What the antibody surface sees: changing an Fv against an RCK domain

The binder lies over a mixed patch of its target. One part is a helix near the start of the chain, with acidic and greasy residues side by side. Next to it are strands carrying arginine, lysine, leucine and histidine, and a short loop that adds another arginine. Salt bridges, hydrogen bonds and greasy contacts are therefore all possible here. The target is the RCK C-terminal domain of the putative transport protein PBPRA2144 from Photobacterium profundum. The binder is an antibody Fv, a VH and a VL domain.

Both the structures and the verdicts on binding are computed, and nothing here has been measured.

Target sequence: KEAEEFEVQNGHKKQNLHTLNVAIRNPNLNGLQLKDVPALAEGDIVCSRLKRGEKLHVPRPDTRIETNDLLHLVGAKHALEKARLVIGE
Starting binder: VH: EVQLVESGGGLVQPGGSLRLSCAASGFTFSNYDMNWVRQAPGKGLEWVANIFADGDMTYYVDSVRGRFTISRDNAKNSLYLQMNSLRAEDTAVYYCARDLTPIYSPPGNTLAYWGQGTLVTVSS VL: DIQMTQSPSTLSASVGDRVTITCRASQSVYDELAWYQQKPRKAPKLLIYKASNLQSGVPSRFSGSGSGTEFTLTISSLQPDDFATYYCQQIDILPATFGGGTKVEIK

Predicted starting complex, target first:
């Protein structure tokens, strides 16, 4: 019930959403804000968590990413696969 | 109606082990990160552990890392806390708690739904 | 870990009073802060999320404000049902630490 409410609230009908953990290995991404990473914006991918070292953060659009950050991504399978190719493993 | 029901609390000697369970209903369990929070008698709240919705990542407060293991079984709508090498300072009511929003909708870590708690007493 | 310092630890007030509880973080947690109410022998109840958003079903006399390191929970006109212990919690980074609590007692 509550998941249905959030799905409607987010403007989405039920979709096959997937999750993927991706480490930032592309050095060209170091220091960018999450909102400026095209692969995430283009794929309607949500970054739900960011792990840096031992710390797990709640990311924001203006959060700057660093090499070796682990991003927990939520989105369509094909979009996540494309994002992984740009971002890292 | 979201419901979380903890069980498995009891009296245990120092150095012993205990496994807590939390039965979830009324929501799609696999869409939410889950948490354990504890409260020693007469004391404040202490966040203990978190597990991602798909179970692939966990995080613990330092005082329990290496001794406690959080896990989940999404097919059974159940959350677990395996507590090993228990100490007197682990004596507390343990609460199962669900995030306010599903993993696809920030913000996270806000605990909107709580169970009734289960008491763990570590005493010789 | 982020330390959360909550003040006062105990507060005596009368029905109808404006009550203010303060929470300070040892580093910026932006607006990632929640407030909870707990009555004896009961689980905590979420009041405010993301510093200022009122949770569904919570009376409008409760409000939250602040960002960064300083946060305030305000009860505009204290009611008998509001005598309880209140906790803040930063939710920006795990471990998601709680403040020490503020017990609001009847004067």
């Amino acid at each position: 019930k509550e998941a249905e409410e959030f799905e409607v609230q987010n403007g989405h009908k039920k979709q096959n959403l997937h999750t993927l953990n991706v480490a930032i290995r592309n050095p060209n991404l170091n220091g960018l804000q999450l909102k400026d990473v095209p692969a995430l914006a283009e794929g309607d991918i949500v970054c739900s968590r960011l792990k840096r070292g031992e710390k797990l953060h709640v990311p924001r659009p203006d959060t700057r990413i660093e090499t070796n950050d682990l991003l927990h991504l939520v989105g369509a399978k094909h979009a996540l696969e494309k994002a992984r190719l740009v971002i890292g493993e | 109606e979201v419901q979380l029901v903890e069980s498995g609390g009891g009296l245990v000697q120092p150095g012993g082990s205990l496994r807590l369970s939390c039965a979830a209903s009324g929501f799609t369990f696999s869409n939410y990160d889950m948490n354990w929070v504890r409260q020693a008698p007469g004391k404040g709240l202490e966040w203990v552990a978190n597990i991602f919705a798909d179970g692939d990542m966990t995080y613990y407060v330092d005082s329990v890392r290496g001794r406690f293991t959080i896990s989940r079984d999404n097919a059974k709508n159940s959350l677990y806390l395996q507590m090993n090498s228990l100490r007197a300072e682990d004596t507390a009511v343990y609460y199962c708690a669900r995030d306010l929003t599903p993993i696809y909708s920030p913000p996270g870590n806000t605990l909107a739904y709580w169970g009734q708690g289960t008491l763990v007493t570590v005493s010789s | 870990d982020i330390q959360m310092t909550q003040s006062p630890s105990t507060l005596s007030a009368s029905v109808g009073d404006r009550v203010t509880i303060t929470c300070r973080a040892s580093q910026s947690v932006y607006d990632e802060l929640a407030w909870y109410q707990q009555k004896p022998r009961k689980a905590p109840k979420l009041l405010i999320y993301k510093a200022s958003n009122l949770q569904s079903g919570v009376p409008s006399r409760f409000s939250g404000s602040g960002s960064g390191t300083e946060f305030t929970l305000t009860i505009s006109s204290l009611q008998p049902d509001d005598f309880a212990t209140y906790y803040c919690q930063q939710i920006d980074i795990l471990p998601a630490t709680f403040g020490g609590g503020t017990k609001v007692e009847i004067k």

Numbering runs sequentially along each chain, not by an antibody scheme. Binder residues always carry VH or VL; the others belong to the target. In the starting model, VH D33 and VH D99 form salt bridges with R49, and VH N109 hydrogen-bonds to it. VH F52 lies against R49, L56 and H72, while VH Y104 rests on E7 and L17. On the light chain, VL D1 pairs with K55 and VL D92 with R60. VL I93 covers K55 and H57, and VL L94 meets L56. Each mutant below is compared with the reference, the best design at that point.

What happens when VH Y59H in CDR-H2, VH Y113W in CDR-H3 and VL I93L in CDR-L3 are made together?

Prediction: computed binding is essentially unchanged, and the starting design stays the reference. VH Y59 only grazes E54, whereas H59 rests on L56. VH Y113 brushes E2, but W113 finds no lasting partner. VL L93 covers K55 and H57 just as I93 does. The whole pose shifts, and VL D1 loses its salt bridge with K55. Perhaps the small gain and the loss offset each other.

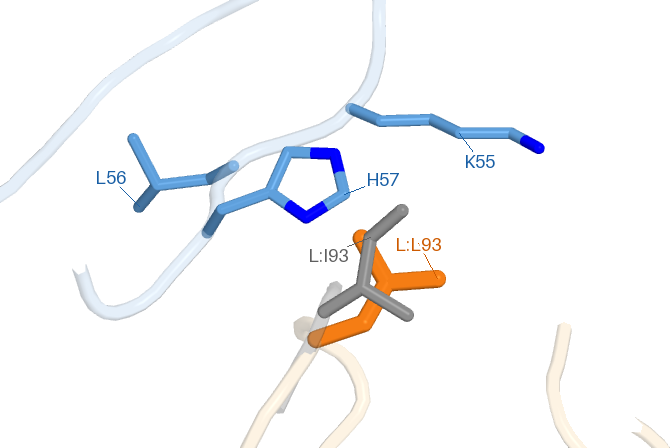
VL I93L near K55, L56 and H57, with the old side chain gray, the new one orange and the target's residues blue. Here and below, any dashes link polar atoms that lie close in one sampled model; the text follows the consensus of the predictions, so the two can differ.

What do two neighboring changes in CDR-L3, VL I93V and VL L94S, do to the starting design?

Prediction: this mutant is predicted to bind better, and it becomes the reference. V93 keeps the contacts with K55 and H57. At position 94 the backbone pairing with L56 survives, and the serine side chain adds a hydrogen bond to the backbone of L56. Farther away, VH N31 now reaches F6 and E7, and VH D54 touches E4. The likely benefit is a polar side chain where the target offers backbone to bond with, though the two changes are not separated.

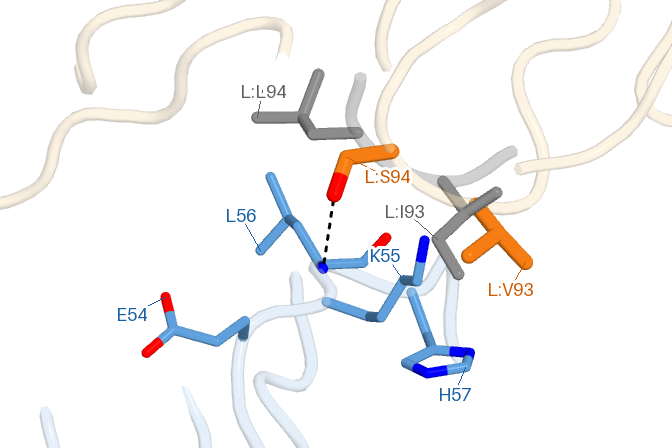
VL I93V and VL L94S near E54, K55, L56 and H57.

Can VH D33E in CDR-H1, VH N109S in CDR-H3 and VL D92E in CDR-L3 alter the modelled grip?

Prediction: the modelled interaction gets stronger, and this mutant is the new reference. E33 keeps the salt bridge with R49 and also lies against it. S109 still hydrogen-bonds to R49. VL E92 holds both the salt bridge with R60 and the backbone pairing with V58. Some contacts disappear: VH N31 lets go of F6 and E7, and VH D99 of R49. A plausible reason for the gain is that glutamate keeps aspartate's charge on a longer side chain.

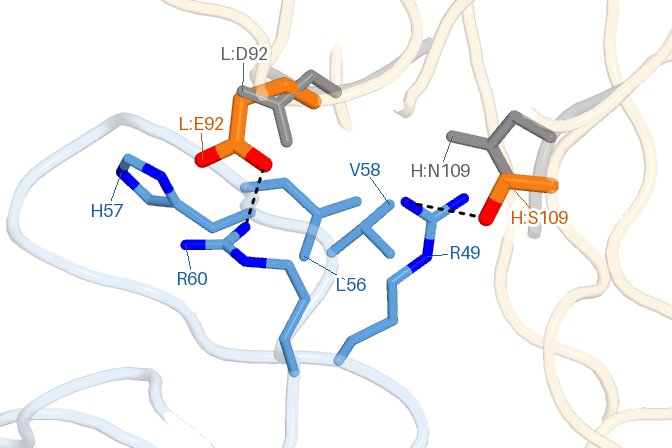
VL D92E and VH N109S near R49, L56, H57, V58 and R60.

How does the reference respond to VH S109L in CDR-H3 and VL P95G in CDR-L3?

Prediction: computed binding goes down by a large margin, so the reference stays. S109 hydrogen-bonds to R49, while L109 only skims it. VL P95 merely grazes K55, and G95 touches nothing lasting. The pose moves, and VH E33 no longer lies against R49, although VH D99 regains its salt bridge there. Leucine cannot replace serine's side-chain hydrogen bond, which may contribute, but the glycine change could matter too.

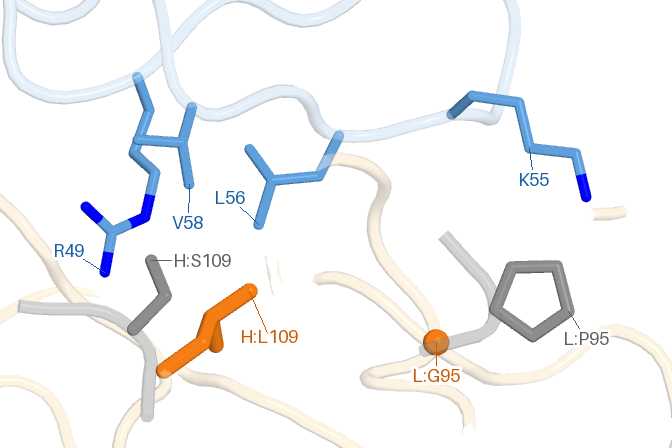
VH S109L and VL P95G near R49, K55, L56 and V58.

What follows from VH Y104H in CDR-H3 together with VL S94A in CDR-L3?

Prediction: this mutant is predicted to bind much worse, and the reference is kept. VH Y104 rests on L17; H104 makes only slight contact with L17, V46 and V74. VL A94 keeps the backbone pairing with L56 but loses the side-chain hydrogen bond and the packing. VH E33 also stops lying against R49. Both changes remove contact, so the blame cannot be divided, but alanine's lack of a hydroxyl probably counts.

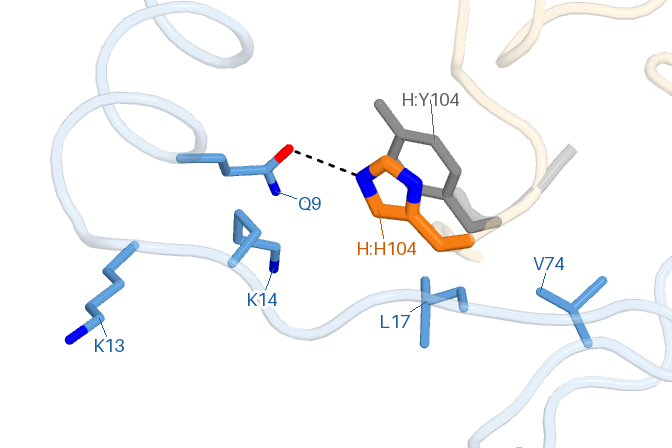
VH Y104H near Q9, K13, K14, L17 and V74.

And if the same two positions take VH Y104P and VL S94G instead?

Prediction: computed binding again falls steeply, and the reference does not change. P104 does lie against L17, and against V46 and V74 as well. VL G94, like alanine, keeps only the backbone pairing with L56. VH E33 loses its packing on R49, and VH I103 loses V74. Greasy contact at position 104 is evidently not enough to rescue this pair. The missing serine side chain may be part of the cost.

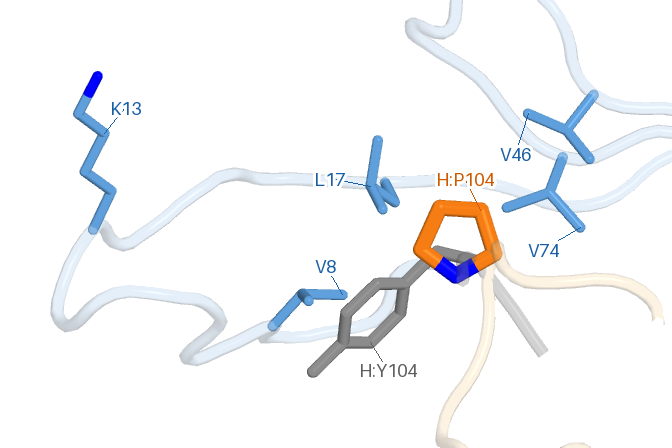
VH Y104P near V8, K13, L17, V46 and V74.

Does it matter if VH E33D in CDR-H1 and VL V93I in CDR-L3 restore two starting residues?

Prediction: the modelled interaction gets weaker, and the reference remains. D33 keeps the salt bridge with R49 but no longer lies against it. VL I93 touches K55 and H57 just as V93 does. VH D99 gains a salt bridge with R49, and VH P107 reaches S48 and V58, while VH P106 leaves V46. The shorter acid's smaller contact with R49 is a reasonable suspect, though the isoleucine is not cleared.

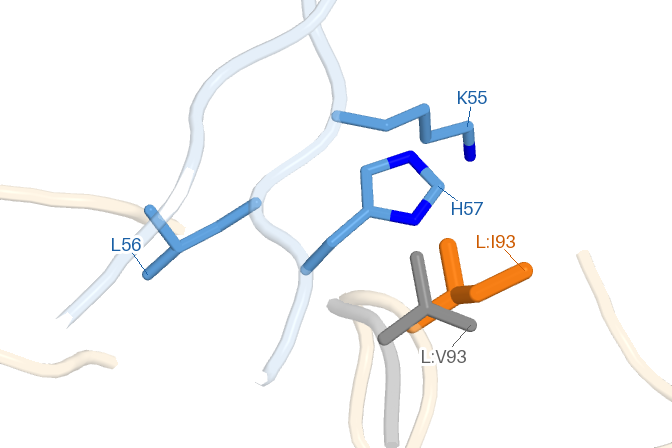
VL V93I near K55, L56 and H57.

What do two CDR-H2 changes, VH D56S and VH Y59M, bring?

Prediction: computed binding goes up, and this mutant becomes the reference. S56 keeps the hydrogen bond to N21 that D56 makes. Y59 lies against K51 and L56, whereas M59 holds only L56. VH M57 also loses L70. The contact list, if anything, gets shorter, so it does not explain the gain. It does show that N21 can be served without a negative charge.

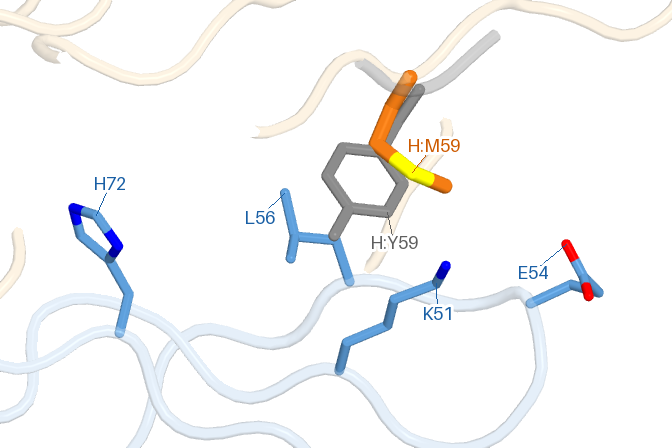
VH Y59M near K51, E54, L56 and H72.

What becomes of the reference with VH F52V in CDR-H2, VL Y30Q in CDR-L1 and VL E92H in CDR-L3?

Prediction: the modelled interaction gets far weaker, and the reference stands. V52 still meets R49 and H72 but loses L56. VL Y30 lies against R60, which Q30 just brushes. VL E92 bonds to H57 and forms a salt bridge with R60; H92 retains only the backbone pairing with V58. VH M57 gains N21, L70 and H72, evidently without making up the difference. Losing the negative charge opposite R60 is a likely cost, but three changes share the result.

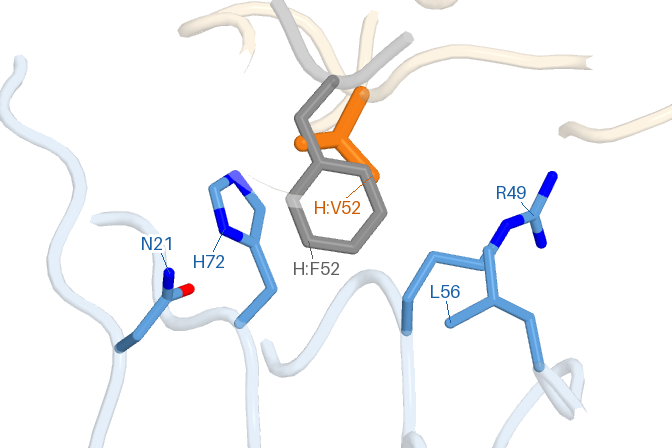
VH F52V near N21, R49, L56 and H72.

Can VH S105G in CDR-H3 and VL I91V in CDR-L3 make a difference?

Prediction: this mutant is predicted to bind better and takes over as the reference. Neither residue is a major contact before or after. S105 has no lasting partner, and G105 only skims F6 and V46; both I91 and V91 just graze V58. The visible gains are nearby: VH Y32 bonds to and lies against E7, and VH Y104 now reaches F6. Both new residues are smaller, which may let neighbors settle differently, but the contacts don't prove it.

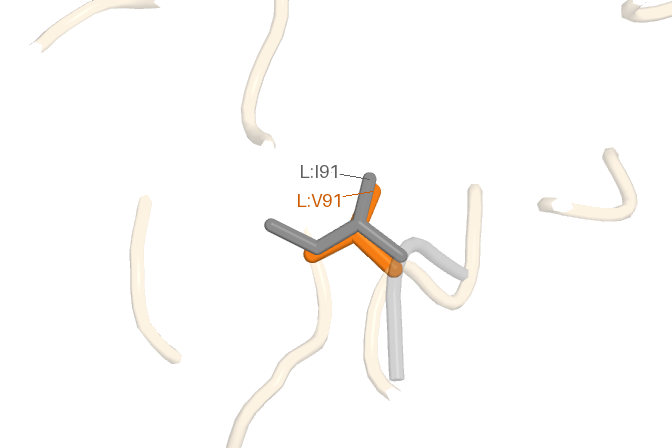
VL I91V, with no target residue close enough to be drawn.

How do VH G108Q in CDR-H3, VL E32K in CDR-L1 and VL V93N in CDR-L3 fare?

Prediction: computed binding drops sharply, and the reference is unchanged. Q108 hydrogen-bonds to R49 through its backbone, but VH S109 loses its bond to the same residue. K32 still lies against V58, as E32 does. N93 keeps H57 and gives up K55. VH D99 regains R49, VH P107 meets S48, and the backbone of VL S94 bonds to K55. Reversing the charge at VL 32 places a lysine near a positive target surface, a probable penalty among three changes.

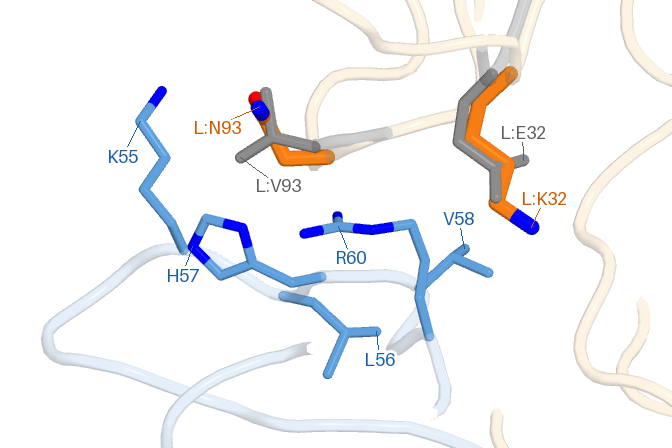
VL V93N and VL E32K near K55, L56, H57, V58 and R60.

What is the effect of VH Y104L in CDR-H3 with VL V93Y and VL S94L in CDR-L3?

Prediction: this mutant is predicted to bind far worse, leaving the reference in place. In the reference, VH Y104 lies against F6, N10, K14 and L17, VL V93 covers K55 and H57, and VL S94 holds L56 through both backbone and side chain. For the mutant, the model gives no trustworthy placement of the three new residues, so their contacts cannot be read. The size of the drop is clear, but its source is not.

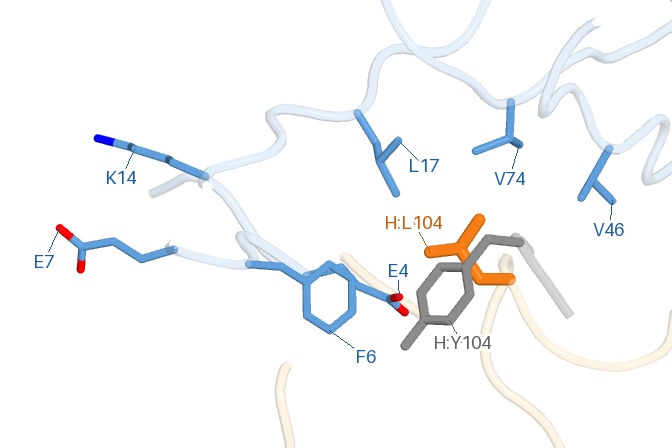
VH Y104L near E4, F6, E7, K14, L17, V46 and V74.

What do VH L100S in CDR-H3 and VL V93A in CDR-L3 change?

Prediction: computed binding goes down, and the reference is retained. L100 lies against A3, while S100 scarcely meets it. VL V93 covers K55 and H57; A93 makes only light contact with L56 and H57. VH D99 gains a salt bridge with R49, which does not offset the loss. Both changes trim greasy surface, the likeliest common thread.

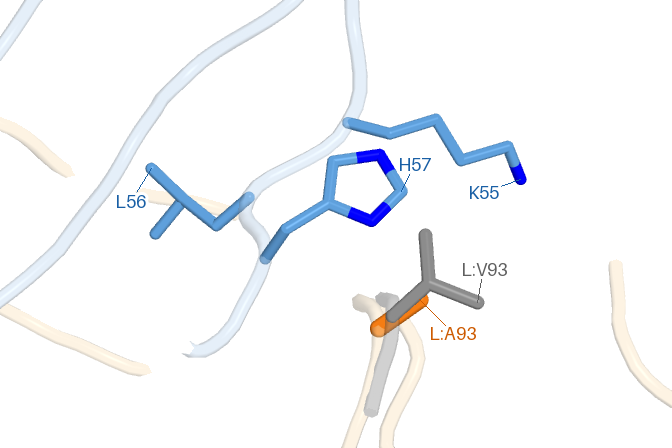
VL V93A near K55, L56 and H57.

Are VH T101I and VH G108N in CDR-H3, with VL S94T in CDR-L3, tolerated?

Prediction: computed binding holds level, and the reference is not replaced. T101 rests on A3, but I101 has no lasting contact. Both G108 and N108 merely graze V58. VL T94 preserves everything S94 does at L56: backbone pairing, side-chain hydrogen bond and packing. Threonine also carries a hydroxyl, which probably explains why that contact survives.

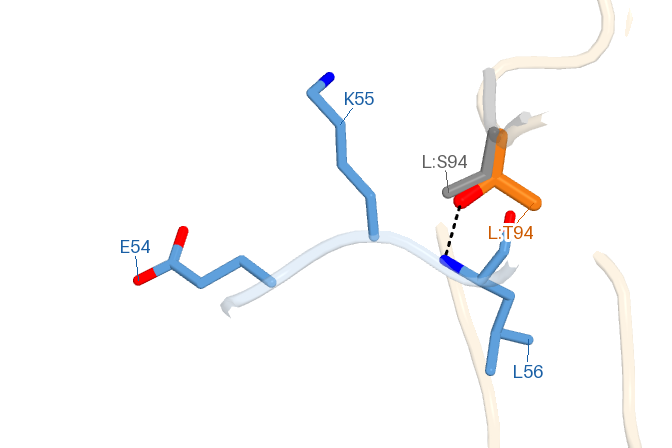
VL S94T near E54, K55 and L56.

What if VH T101I in CDR-H3 is paired with VL E32Y in CDR-L1?

Prediction: no real change in modelled binding, and the reference stays. This time I101 does lie against A3, as T101 does. Y32 keeps V58 and adds R60. In exchange, VH S109 loses its hydrogen bond to R49, and VL E92 its salt bridge with R60. The broad tyrosine contact may balance those losses.

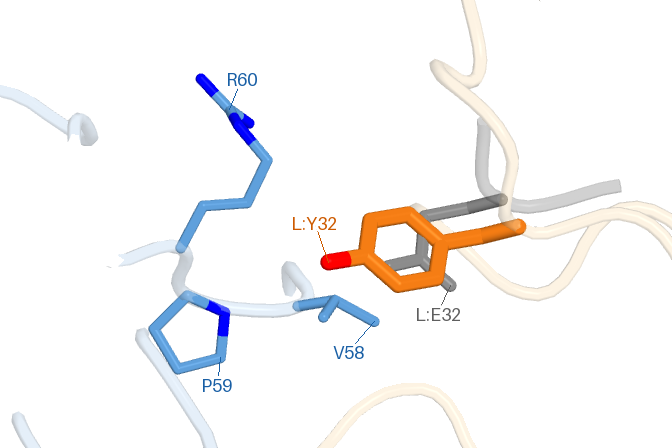
VL E32Y near V58, P59 and R60.

How does the reference take VH Y104Q and VH G108S, both in CDR-H3?

Prediction: computed binding comes out roughly even, so the reference is kept. Q104 keeps L17 but gives up F6, N10 and K14. S108 hydrogen-bonds to R49 through its backbone. VH D99 also pairs with R49 and VH P107 meets S48, while VH Y32 loses E7 and VH S109 loses R49. New contacts around R49 may compensate for the smaller footprint at position 104.

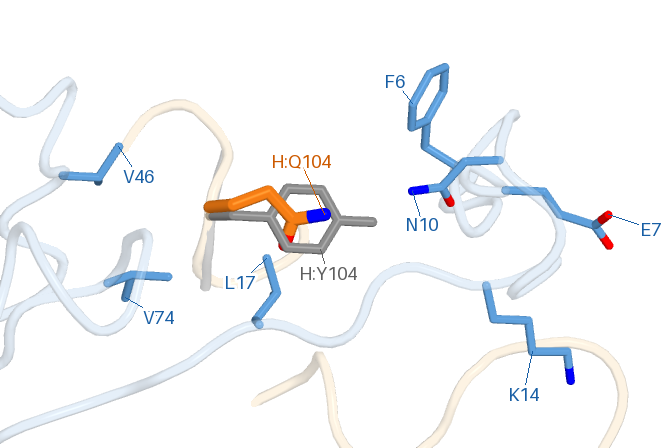
VH Y104Q near F6, E7, N10, K14, L17, V46 and V74.

What comes of VH E33D in CDR-H1 combined with VL S94L in CDR-L3?

Prediction: this mutant is predicted to bind worse, and the reference holds. D33 keeps the salt bridge with R49 but not the packing. VL L94 retains the backbone pairing and packing at L56 but loses the side-chain hydrogen bond. VH D99 and VL E32 gain salt bridges with R49 and R60, while VH Y104 leaves F6 and K14, and VL E92 leaves H57. Leucine has no polar group to replace serine's bond, a likely part of the cost.

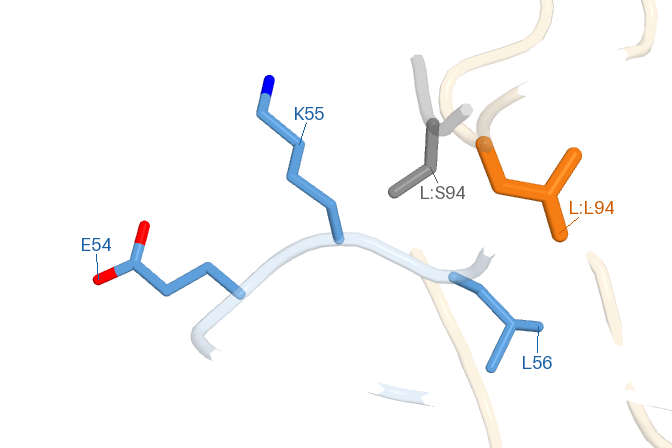
VL S94L near E54, K55 and L56.

The overall best is therefore the mutant that added VH S105G and VL I91V. It also carries VH D33E, D56S, Y59M and N109S, and VL D92E, I93V and L94S. It is predicted to bind far better than the starting design.

Final binder: VH: EVQLVESGGGLVQPGGSLRLSCAASGFTFSNYEMNWVRQAPGKGLEWVANIFADGSMTMYVDSVRGRFTISRDNAKNSLYLQMNSLRAEDTAVYYCARDLTPIYGPPGSTLAYWGQGTLVTVSS VL: DIQMTQSPSTLSASVGDRVTITCRASQSVYDELAWYQQKPRKAPKLLIYKASNLQSGVPSRFSGSGSGTEFTLTISSLQPDDFATYYCQQVEVSPATFGGGTKVEIK

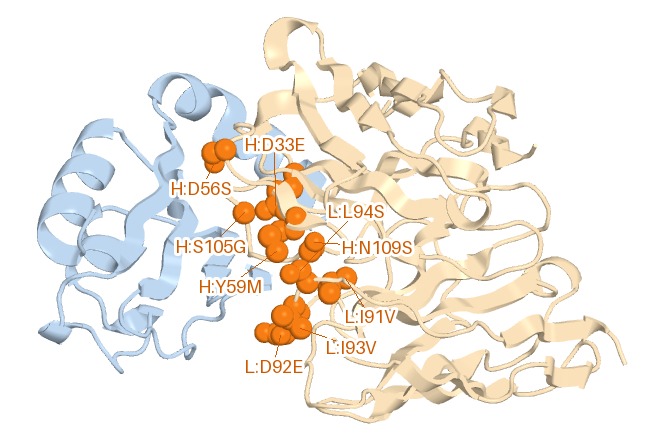
The whole final complex, with the target pale blue, the binder pale orange and the side chains that differ from the start as orange spheres.

What does this target want from a binder? First, the predictions favor acids facing its positive residues. At VH 33, glutamate looks better than aspartate against R49: it arrives in a stronger mutant, and both mutants that reverse it are weaker, though always with other changes present. At VL 92, an acid suits R60, and histidine appears only in a much weaker mutant. At VL 32, lysine is best avoided, while tyrosine seems tolerated.

Second, VL 94 favors a small side chain with a hydroxyl. Serine and threonine both bond to the backbone of L56; alanine, glycine and leucine appear only in weaker mutants, never alone. Beside it, VL 93 suits a compact greasy residue over K55 and H57. Valine serves well, and leucine and isoleucine keep the same contacts, but alanine, asparagine and tyrosine all come with losses.

Third, greasy and aromatic contacts matter around the helix and strands. VH F52 and VH L100 are worth keeping, on evidence from shared changes. VH Y104 covers the most helix, yet glutamine holds level there in one mutant, so tyrosine is favored rather than proven essential. At VH 109, a small polar residue suits R49 and leucine is a risk, although two mutants hold level without that hydrogen bond. VH 56 needs a partner for N21, not necessarily a charged one.

Finally, a longer contact list is no guarantee: some mutants gain a salt bridge to R49 and are still predicted to bind worse.